# Designing a minibinder against an aspartyl protease family protein from Leptolyngbyaceae

Target sequence: MGKVIVSMTLTNWADQVLADRGFIPAVDIRTCTVDNALVDTGTTRLCLPVDVIEKLGLKKIGTIDAQTATGPQVVDVYAGLQINVEGREGRYDCVVLPAGQTPLLGLIPLEDLGLDPDLQNQRLRHLPTTGKETYMTIL

Starting binder sequence: QKYDIDFDELLEEYKGNPFVYGLILAIRDINNGESKSSYAEVVEFFKEIKNGEFSEYFDDDSEKLLKKLFKLLKKQ

A model of the two together, with the target as the first chain:
Amino acid sequence: MGKVIVSMTLTNWADQVLADRGFIPAVDIRTCTVDNALVDTGTTRLCLPVDVIEKLGLKKIGTIDAQTATGPQVVDVYAGLQINVEGREGRYDCVVLPAGQTPLLGLIPLEDLGLDPDLQNQRLRHLPTTGKETYMTIL
Amino acid sequence: QKYDIDFDELLEEYKGNPFVYGLILAIRDINNGESKSSYAEVVEFFKEIKNGEFSEYFDDDSEKLLKKLFKLLKKQ
């Protein structure tokens, strides 16, 4: 009771940049949709299983110390991910999870996208656009 | 123009590095006469992204490879 499960469309943003500049065809943009992402305000970051990260061809940029379900671990961080959640888009680093684990949509992307979990109705509430990826709300 | 490089091997090696991978694809397509982009456009894009926000995608090995490939295409 109280879980919020969402669909996320995931895109390799570097592929998108290359395609927009005409260096690769649009069909070569690596993208996939996961339908089982758990909205988890107890998690700070976006977390994806390694099989998804490999399918998308994301670039490893470093590691962090994390508390996982099996205790403290050093986990890999990947860059170059664009996500779309219920029509709102953003770019985030992601933390790797073991293959087959449930993707986690954490606080940073939720706050940035203006998406707020409604645990009672098991859905995301849409707050007004933050303007982070635009020319601000100076109008 | 013919170019004795195994692009499939290079693409497999760099599949976890999208900018290097995409530049190798662009170079392959120029080499095969199938590219809509010119040599100059690909070189300028490489310089732009290597010296900008995407510099972390490049290291000494990948830069040396790309520069070598550009030189070989230019001799055509």
């Amino acid at each position: 009771m109280g879980k919020v499960i969402v669909s996320m469309t995931l895109t390799n943003w570097a592929d998108q940049v290359l395609a927009d500049r005409g260096f690769i065809p649009a069909v070569d943009i690596r993208t996939c949709t996961v339908d089982n992402a758990l909205v988890d305000t107890g998690t700070t970051r976006l977390c994806l299983p390694v099989d998804v990260i490999e399918k998308l061809g994301l670039k490893k940029i470093g590691t962090i110390d994390a508390q996982t379900a099996t205790g403290p671990q050093v986990v890999d961080v990947y860059a170059g991910l664009q996500i779309n959640v219920e029509g709102r888009e953003g770019r985030y680093d992601c933390v790797v999870l073991p293959a087959g684990q449930t993707p986690l949509l954490g606080l940073i992307p939720l706050e940035d996208l203006g998406l707020d979990p409604d645990l009672q109705n098991q859905r995301l509430r849409h707050l007004p656009t933050t303007g982070k990826e635009t020319y601000m709300t100076i109008l | 123009q013919k170019y004795d490089i195994d692009f499939d091997e290079l693409l497999e090696e760099y599949k976890g590095n999208p900018f290097v991978y995409g530049l190798i694809l662009a170079i392959r397509d120029i080499n095969n006469g199938e590219s809509k982009s010119s040599y100059a456009e690909v070189v300028e894009f490489f310089k732009e992204i290597k010296n900008g926000e995407f510099s972390e995608y490049f290291d000494d090995d990948s830069e040396k490879l790309l520069k070598k490939l550009f030189k070989l295409l230019k001799k055509q």

All structures and effects on binding described here were computed, and none has been tested by experiment.

## 1. Glu9 to Lys and Phe19 to Ile

Following Glu9 to Lys and Phe19 to Ile, the binder was predicted to bind more tightly, and this variant became the running best. Position 9, in its first helix, made no steady contact before or after. In the second helix, Phe19 had covered the target's helical residues Ala14, Val17 and Leu18, whereas Ile reached only Ala14. The binder's Phe54 now settled against Ala14 and Val17, and its Glu53 hydrogen-bonded to the target's Trp13. The smaller side chain may have made room for them, although this pairing could not separate the edits.

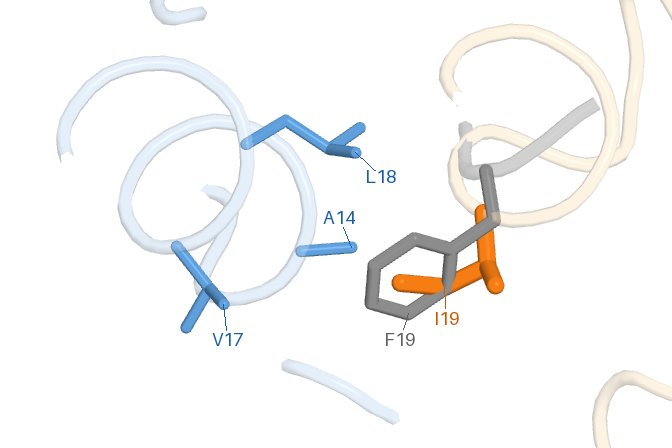
Binder Phe19 to Ile beside target Ala14, Val17 and Leu18, with the old side chain gray, the new one orange and target residues blue. In every panel, a dashed line is a polar contact in that particular model; the text goes by what most predictions agree on, which may be fewer bonds.

## 2. Pro18 to Met and Phe45 to Tyr

With Pro18 to Met and Phe45 to Tyr in place, the binder plausibly bound far worse, by prediction, and both edits were dropped. Pro18, in the second helix, had rested on the target's Ala14. Phe45, in the third, had lain against the target's Val17, Leu18, Arg21 and Phe23. The variant could not be placed reliably on the target, and either edit might have been responsible.

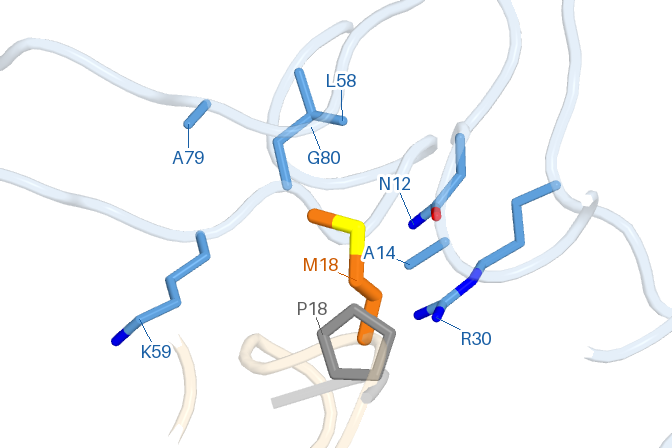
Binder Pro18 to Met, with target residues including Asn12, Ala14 and Arg30.

## 3. Glu48 to Gln and Asn51 to Asp

Versus the running best, the variant with Glu48 to Gln and Asn51 to Asp was predicted to be about equally good, and was not kept. Both positions lay in the binder's third helix. Glu48 had formed a salt bridge with the target's Arg21, which neutral Gln only grazed. Neither Asn51 nor Asp51 made lasting contact.

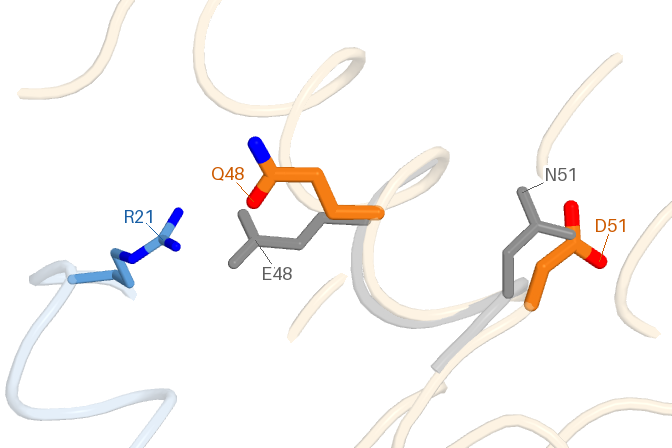
Binder Glu48 to Gln and Asn51 to Asp, with target Arg21.

## 4. Glu53 to Tyr and Tyr57 to Gln

Following Glu53 to Tyr and Tyr57 to Gln, predicted binding was far weaker, and the running best stood. In this binder loop, Glu53 had hydrogen-bonded to the target's Trp13 and paired with its Arg91. Tyr57 had leaned on the target's Lys59 and hydrogen-bonded to the backbone of Gly80. The variant removed both a charge and a ring and had no dependable docked structure, so the cost could not be apportioned.

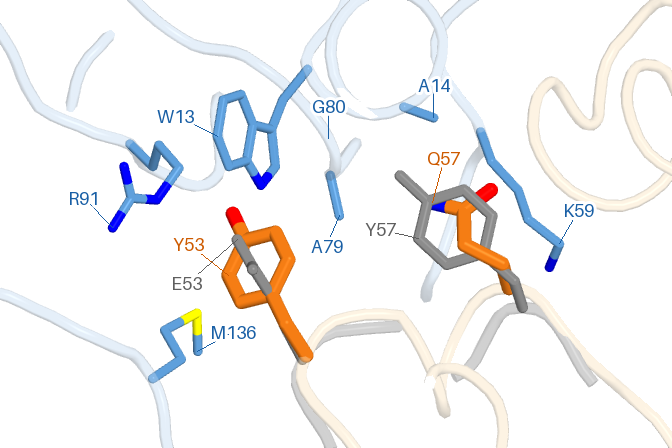
Binder Glu53 to Tyr and Tyr57 to Gln, with target residues including Trp13, Lys59, Gly80 and Arg91.

## 5. Phe54 to Tyr

With Phe54 to Tyr in place, modelled binding was much worse, and the edit was discarded. From the same binder loop, Phe54 had nestled against the target's Trp13, Ala14 and Val17. Tyr traded this packing for a hydrogen bond to Trp13, while the binder's Glu53 lost its own bond to that residue. New contacts from the binder's Pro18 and Leu25 did not compensate. The hydroxyl probably drew the ring away from a surface better served by nonpolar contact.

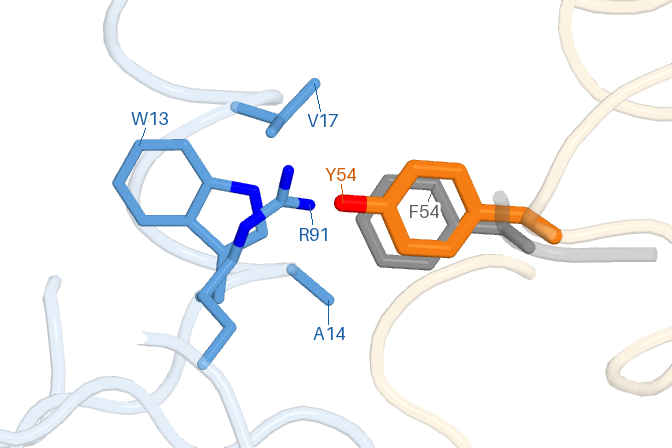
Binder Phe54 to Tyr, with target Trp13, Ala14, Val17 and Arg91.

## 6. Phe45 to Tyr

Versus the running best, the Phe45 to Tyr variant was predicted to be the weaker binder, and was set aside. Tyr still met the target's Arg21 and Phe23 but lost Val17 and Leu18, aliphatic residues that offer a hydroxyl no partner. This loss was milder than that of variant 2, suggesting that Met18 had added to the damage there.

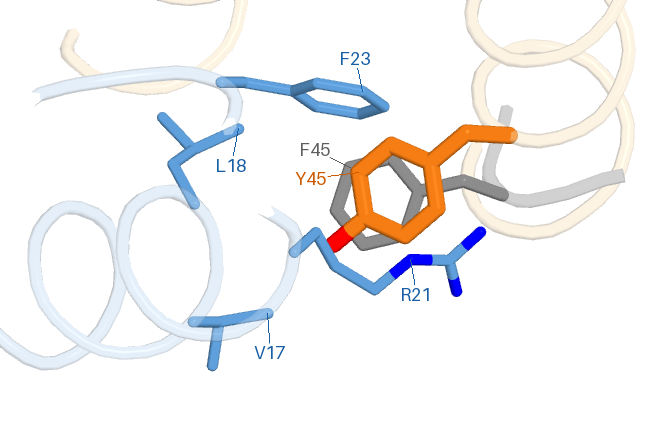
Binder Phe45 to Tyr, with target Val17, Leu18, Arg21 and Phe23.

## 7. Ile19 to Phe

Following Ile19 to Phe, the binder was expected to bind less tightly, so Ile stayed. The ring regained the target's Val17 and Leu18, and the binder's Lys15 and Pro18 picked up contacts with the target's Arg30 and Asn12, respectively. However, the binder's Phe54 lost Ala14 and Val17, and its Glu53 lost Trp13. Because Lys9 remained, this reversal isolated the benefit of Ile19, which apparently lay in leaving space for the loop.

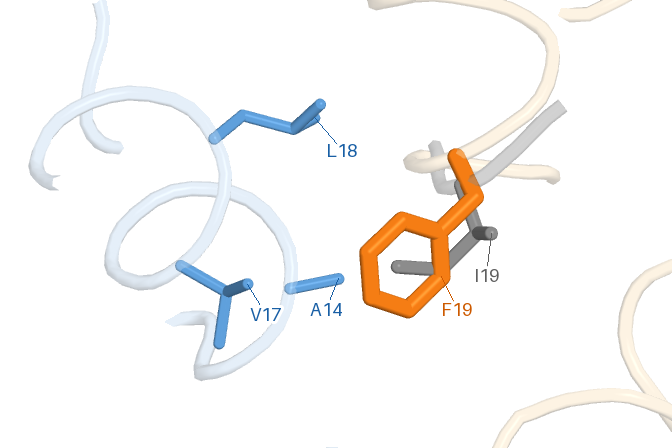
Binder Ile19 to Phe, with target Ala14, Val17 and Leu18.

## 8. Glu48 to Gln

With Glu48 to Gln alone in place, the binder plausibly bound about the same in the model, and Glu was retained. The salt bridge to the target's Arg21 again dwindled to a glancing touch. With no second edit to mask a loss, the ion pair appeared to contribute little, as is common where water competes for the charges.

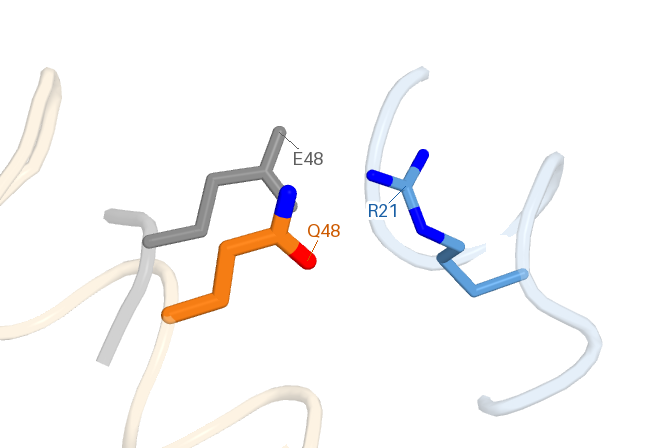
Binder Glu48 to Gln, with target Arg21.

## 9. Phe45 to Asn

Versus the running best, the Phe45 to Asn variant was computed to be far weaker, and was rejected. Asn hydrogen-bonded to the target's Arg21 and still touched Phe23, but left Val17 and Leu18. The binder shifted, gaining contacts through its Pro18, Ile19 and Leu23 while its Ser37 lost the target's Phe23. As with Tyr, a polar group seemed a poor exchange for covering the hydrophobic face of the target helix.

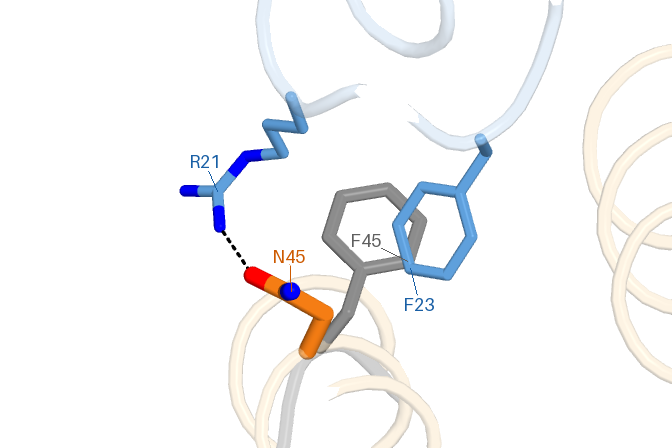
Binder Phe45 to Asn near target Arg21 and Phe23, with the old binder laid onto the new pose.

## 10. Glu48 to Asp

Following Glu48 to Asp, the binder was predicted to bind about as tightly as the running best, which stayed unchanged. The shorter acid kept the charge but made no steady contact with the target. Both neutralizing and shortening this side chain had thus removed the salt bridge to the target's Arg21 without evident cost.

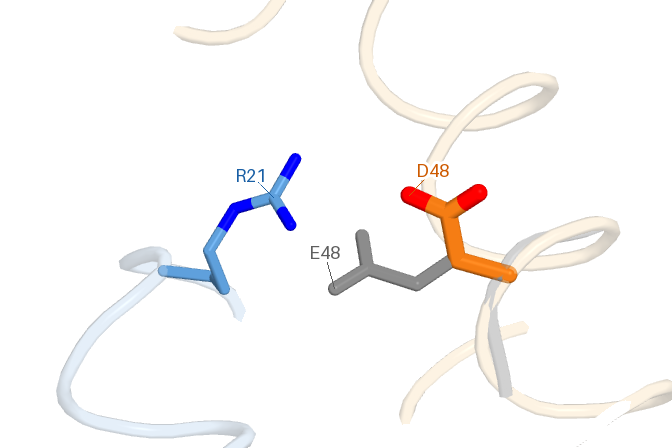
Binder Glu48 to Asp, with target Arg21.

## 11. Tyr57 to Phe

With Tyr57 to Phe in place, modelled binding improved, and this variant became the running best. The binder's ring kept its contact with the target's Lys59, gave up the hydrogen bond to the Gly80 backbone and gained contact with Ala79. Without the hydroxyl, it may have sat more snugly on these strand residues, where a methyl group and the aliphatic stem of lysine offer nonpolar surface.

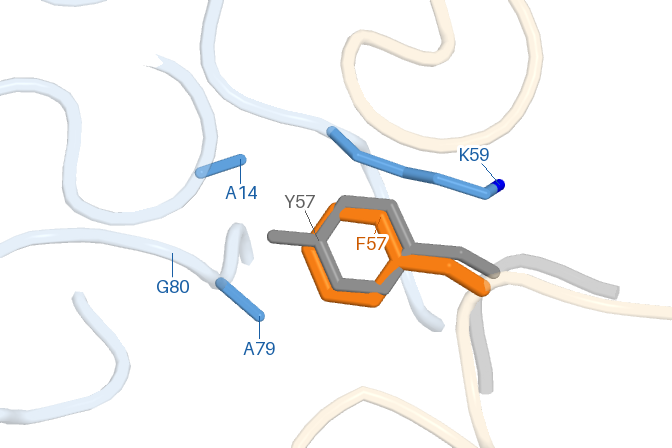
Binder Tyr57 to Phe, with target Ala14, Lys59, Ala79 and Gly80.

## 12. Glu56 to Tyr and Phe57 to Tyr

Versus the running best, the variant with Glu56 to Tyr and Phe57 to Tyr was predicted to be much weaker, and was abandoned. The binder's loop residue Glu56 had lain against the target's Ile61, and Phe57 against Lys59 and Ala79. No trustworthy arrangement of the complex emerged. Since the previous running best had docked with Tyr57 and differed from this variant only at position 56, the bulky Tyr56 was the likelier cause of that failure.

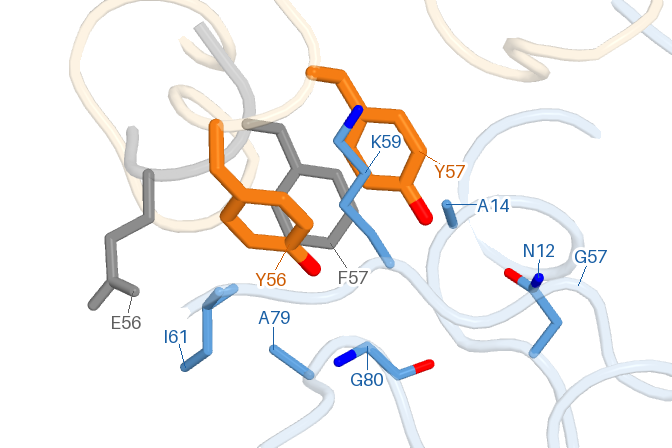
Binder Glu56 to Tyr and Phe57 to Tyr, with target residues including Lys59, Ile61 and Ala79.

## 13. Pro18 to Leu and Phe54 to Tyr

Following Pro18 to Leu and Phe54 to Tyr, computed binding fell sharply, and neither edit was kept. Both original residues had touched the target's Ala14, with Phe54 also covering Trp13 and Val17. The variant's position on the target was too uncertain to interpret. Tyr54 had already been very costly alone, so little could be concluded about Leu18 in the binder.

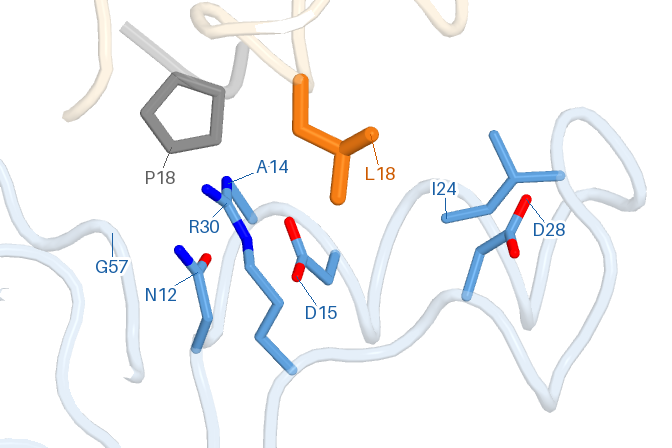
Binder Pro18 to Leu, with target residues including Asn12, Ala14, Asp15 and Arg30.

## 14. Phe57 to Met

With Phe57 to Met in place, the binder was predicted to bind far worse, and Phe remained. Met touched the same target residues, Lys59 and Ala79, so the contacts did not explain the loss. A flat, rigid ring may fit this surface better than a flexible chain.

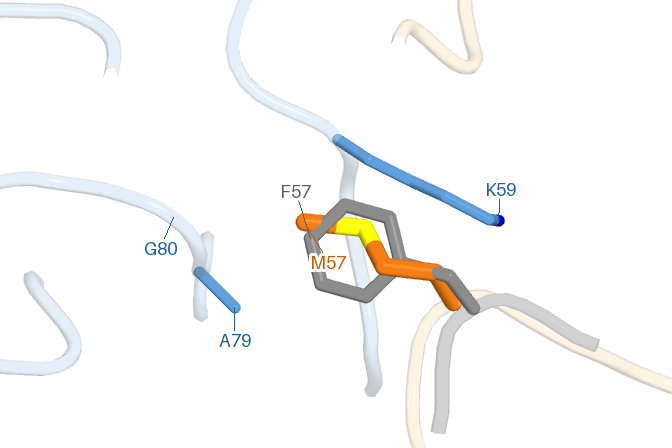
Binder Phe57 to Met, with target Lys59, Ala79 and Gly80.

## 15. Ser37 to Leu

Versus the running best, the Ser37 to Leu variant was predicted to be the stronger binder, and took its place. From a binder loop, both Ser and Leu touched Phe23 in a loop of the target. With the partner unchanged, the gain probably came from the larger, hydrophobic side chain shielding more of that aromatic ring from water.

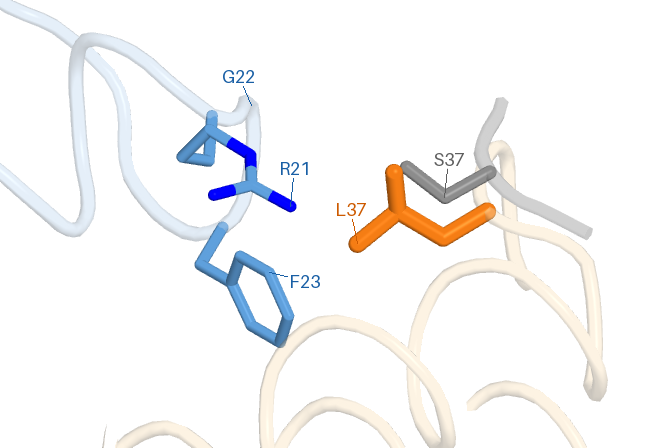
Binder Ser37 to Leu, with target Arg21, Gly22 and Phe23.

## 16. Phe45 to Val and Glu56 to Trp

Following Phe45 to Val and Glu56 to Trp, the binder was expected to bind far less tightly, and both edits were discarded. Phe45 had spanned the target's Val17, Leu18, Arg21 and Phe23, while Glu56 had touched Ile61 near the like-charged Asp93. The model gave no convincing complex. Val may have been too small or Trp too bulky, but their effects could not be separated.

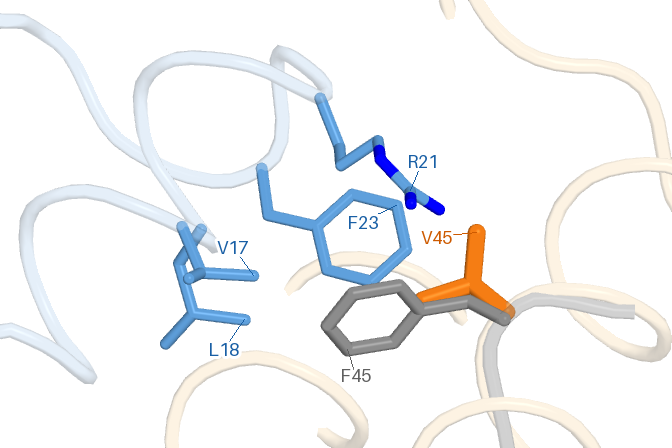
Binder Phe45 to Val, with target Val17, Leu18, Arg21 and Phe23.

## 17. Val42 to Glu

With Val42 to Glu in place, predicted binding was much worse, and Val was retained. This position in the binder's third helix touched the target's Phe23 in both cases. The unchanged contact gave no explanation, though holding a carboxylate against a nonpolar ring would likely cost it hydration.

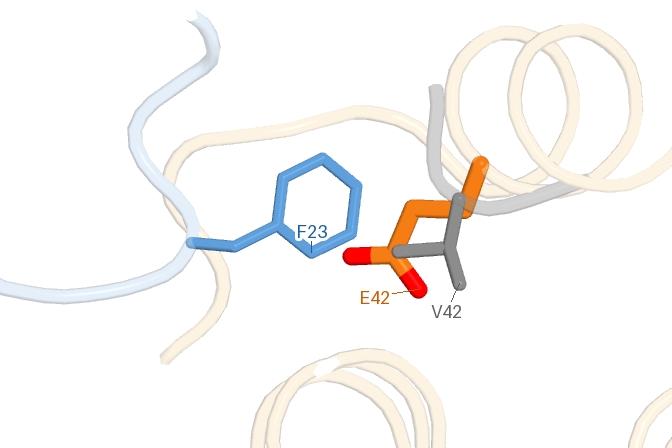
Binder Val42 to Glu, with target Phe23.

## 18. Pro18 to Asp

Versus the running best, the Pro18 to Asp variant was modelled as far weaker, and was not adopted. Asp exchanged packing against the target's Ala14 for a hydrogen bond to Asn12 and a salt bridge with Arg30, but came close to the like-charged Asp15. The binder's Phe57 also lost the target's Ala79. Repulsion may have contributed, although the poor predictions for the variants carrying Met or Leu here were also consistent with a need for proline's compact, rigid shape.

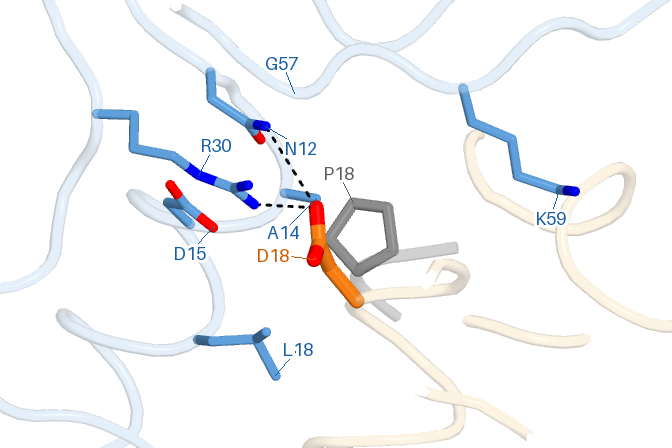
Binder Pro18 to Asp, with target residues including Asn12, Ala14, Asp15 and Arg30.

## The final design and what the target favored

The best design overall was variant 15, carrying Glu9 to Lys, Phe19 to Ile, Ser37 to Leu and Tyr57 to Phe. It was predicted to bind far better than the starting design, with a confidently modelled interface.

Final binder sequence: QKYDIDFDKLLEEYKGNPIVYGLILAIRDINNGESKLSYAEVVEFFKEIKNGEFSEFFDDDSEKLLKKLFKLLKKQ

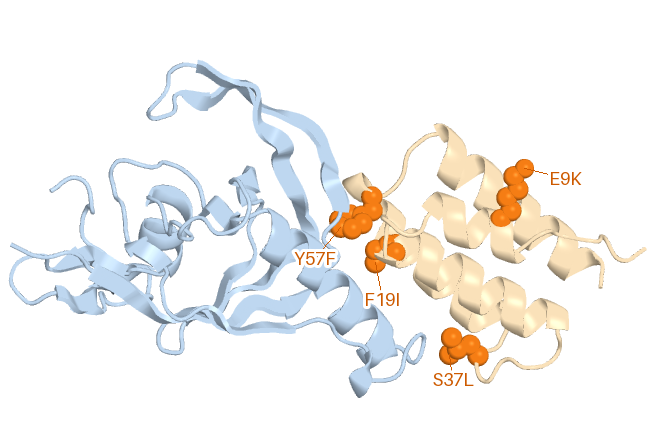
The whole final complex, with the target pale blue, the binder pale orange and side chains that differ from the start as orange spheres.

The predictions favored close nonpolar coverage of three neighboring target surfaces. On the helix from Trp13 to Arg21, they favored Phe at binder positions 45 and 54, with compact Pro18 and Ile19 against Ala14. Around the target's Phe23, they favored aliphatic side chains, namely the binder's Leu37 and Val42, alongside Ala26. On the strand residues Lys59 and Ala79, they favored Phe at binder position 57 over Tyr or Met.

Among the binder's acids, Glu48 was replaceable by Gln or Asp. Glu53 retained its links to the target's Trp13 and Arg91 but was never edited alone, and both variants with an aromatic residue replacing Glu56 fared poorly. The predictions argued against hydroxyls on the rings at binder positions 45, 54 and 57, acids at 18 and 42, and a bulky ring at 19. New hydrogen bonds or salt bridges did not make up for lost hydrophobic packing.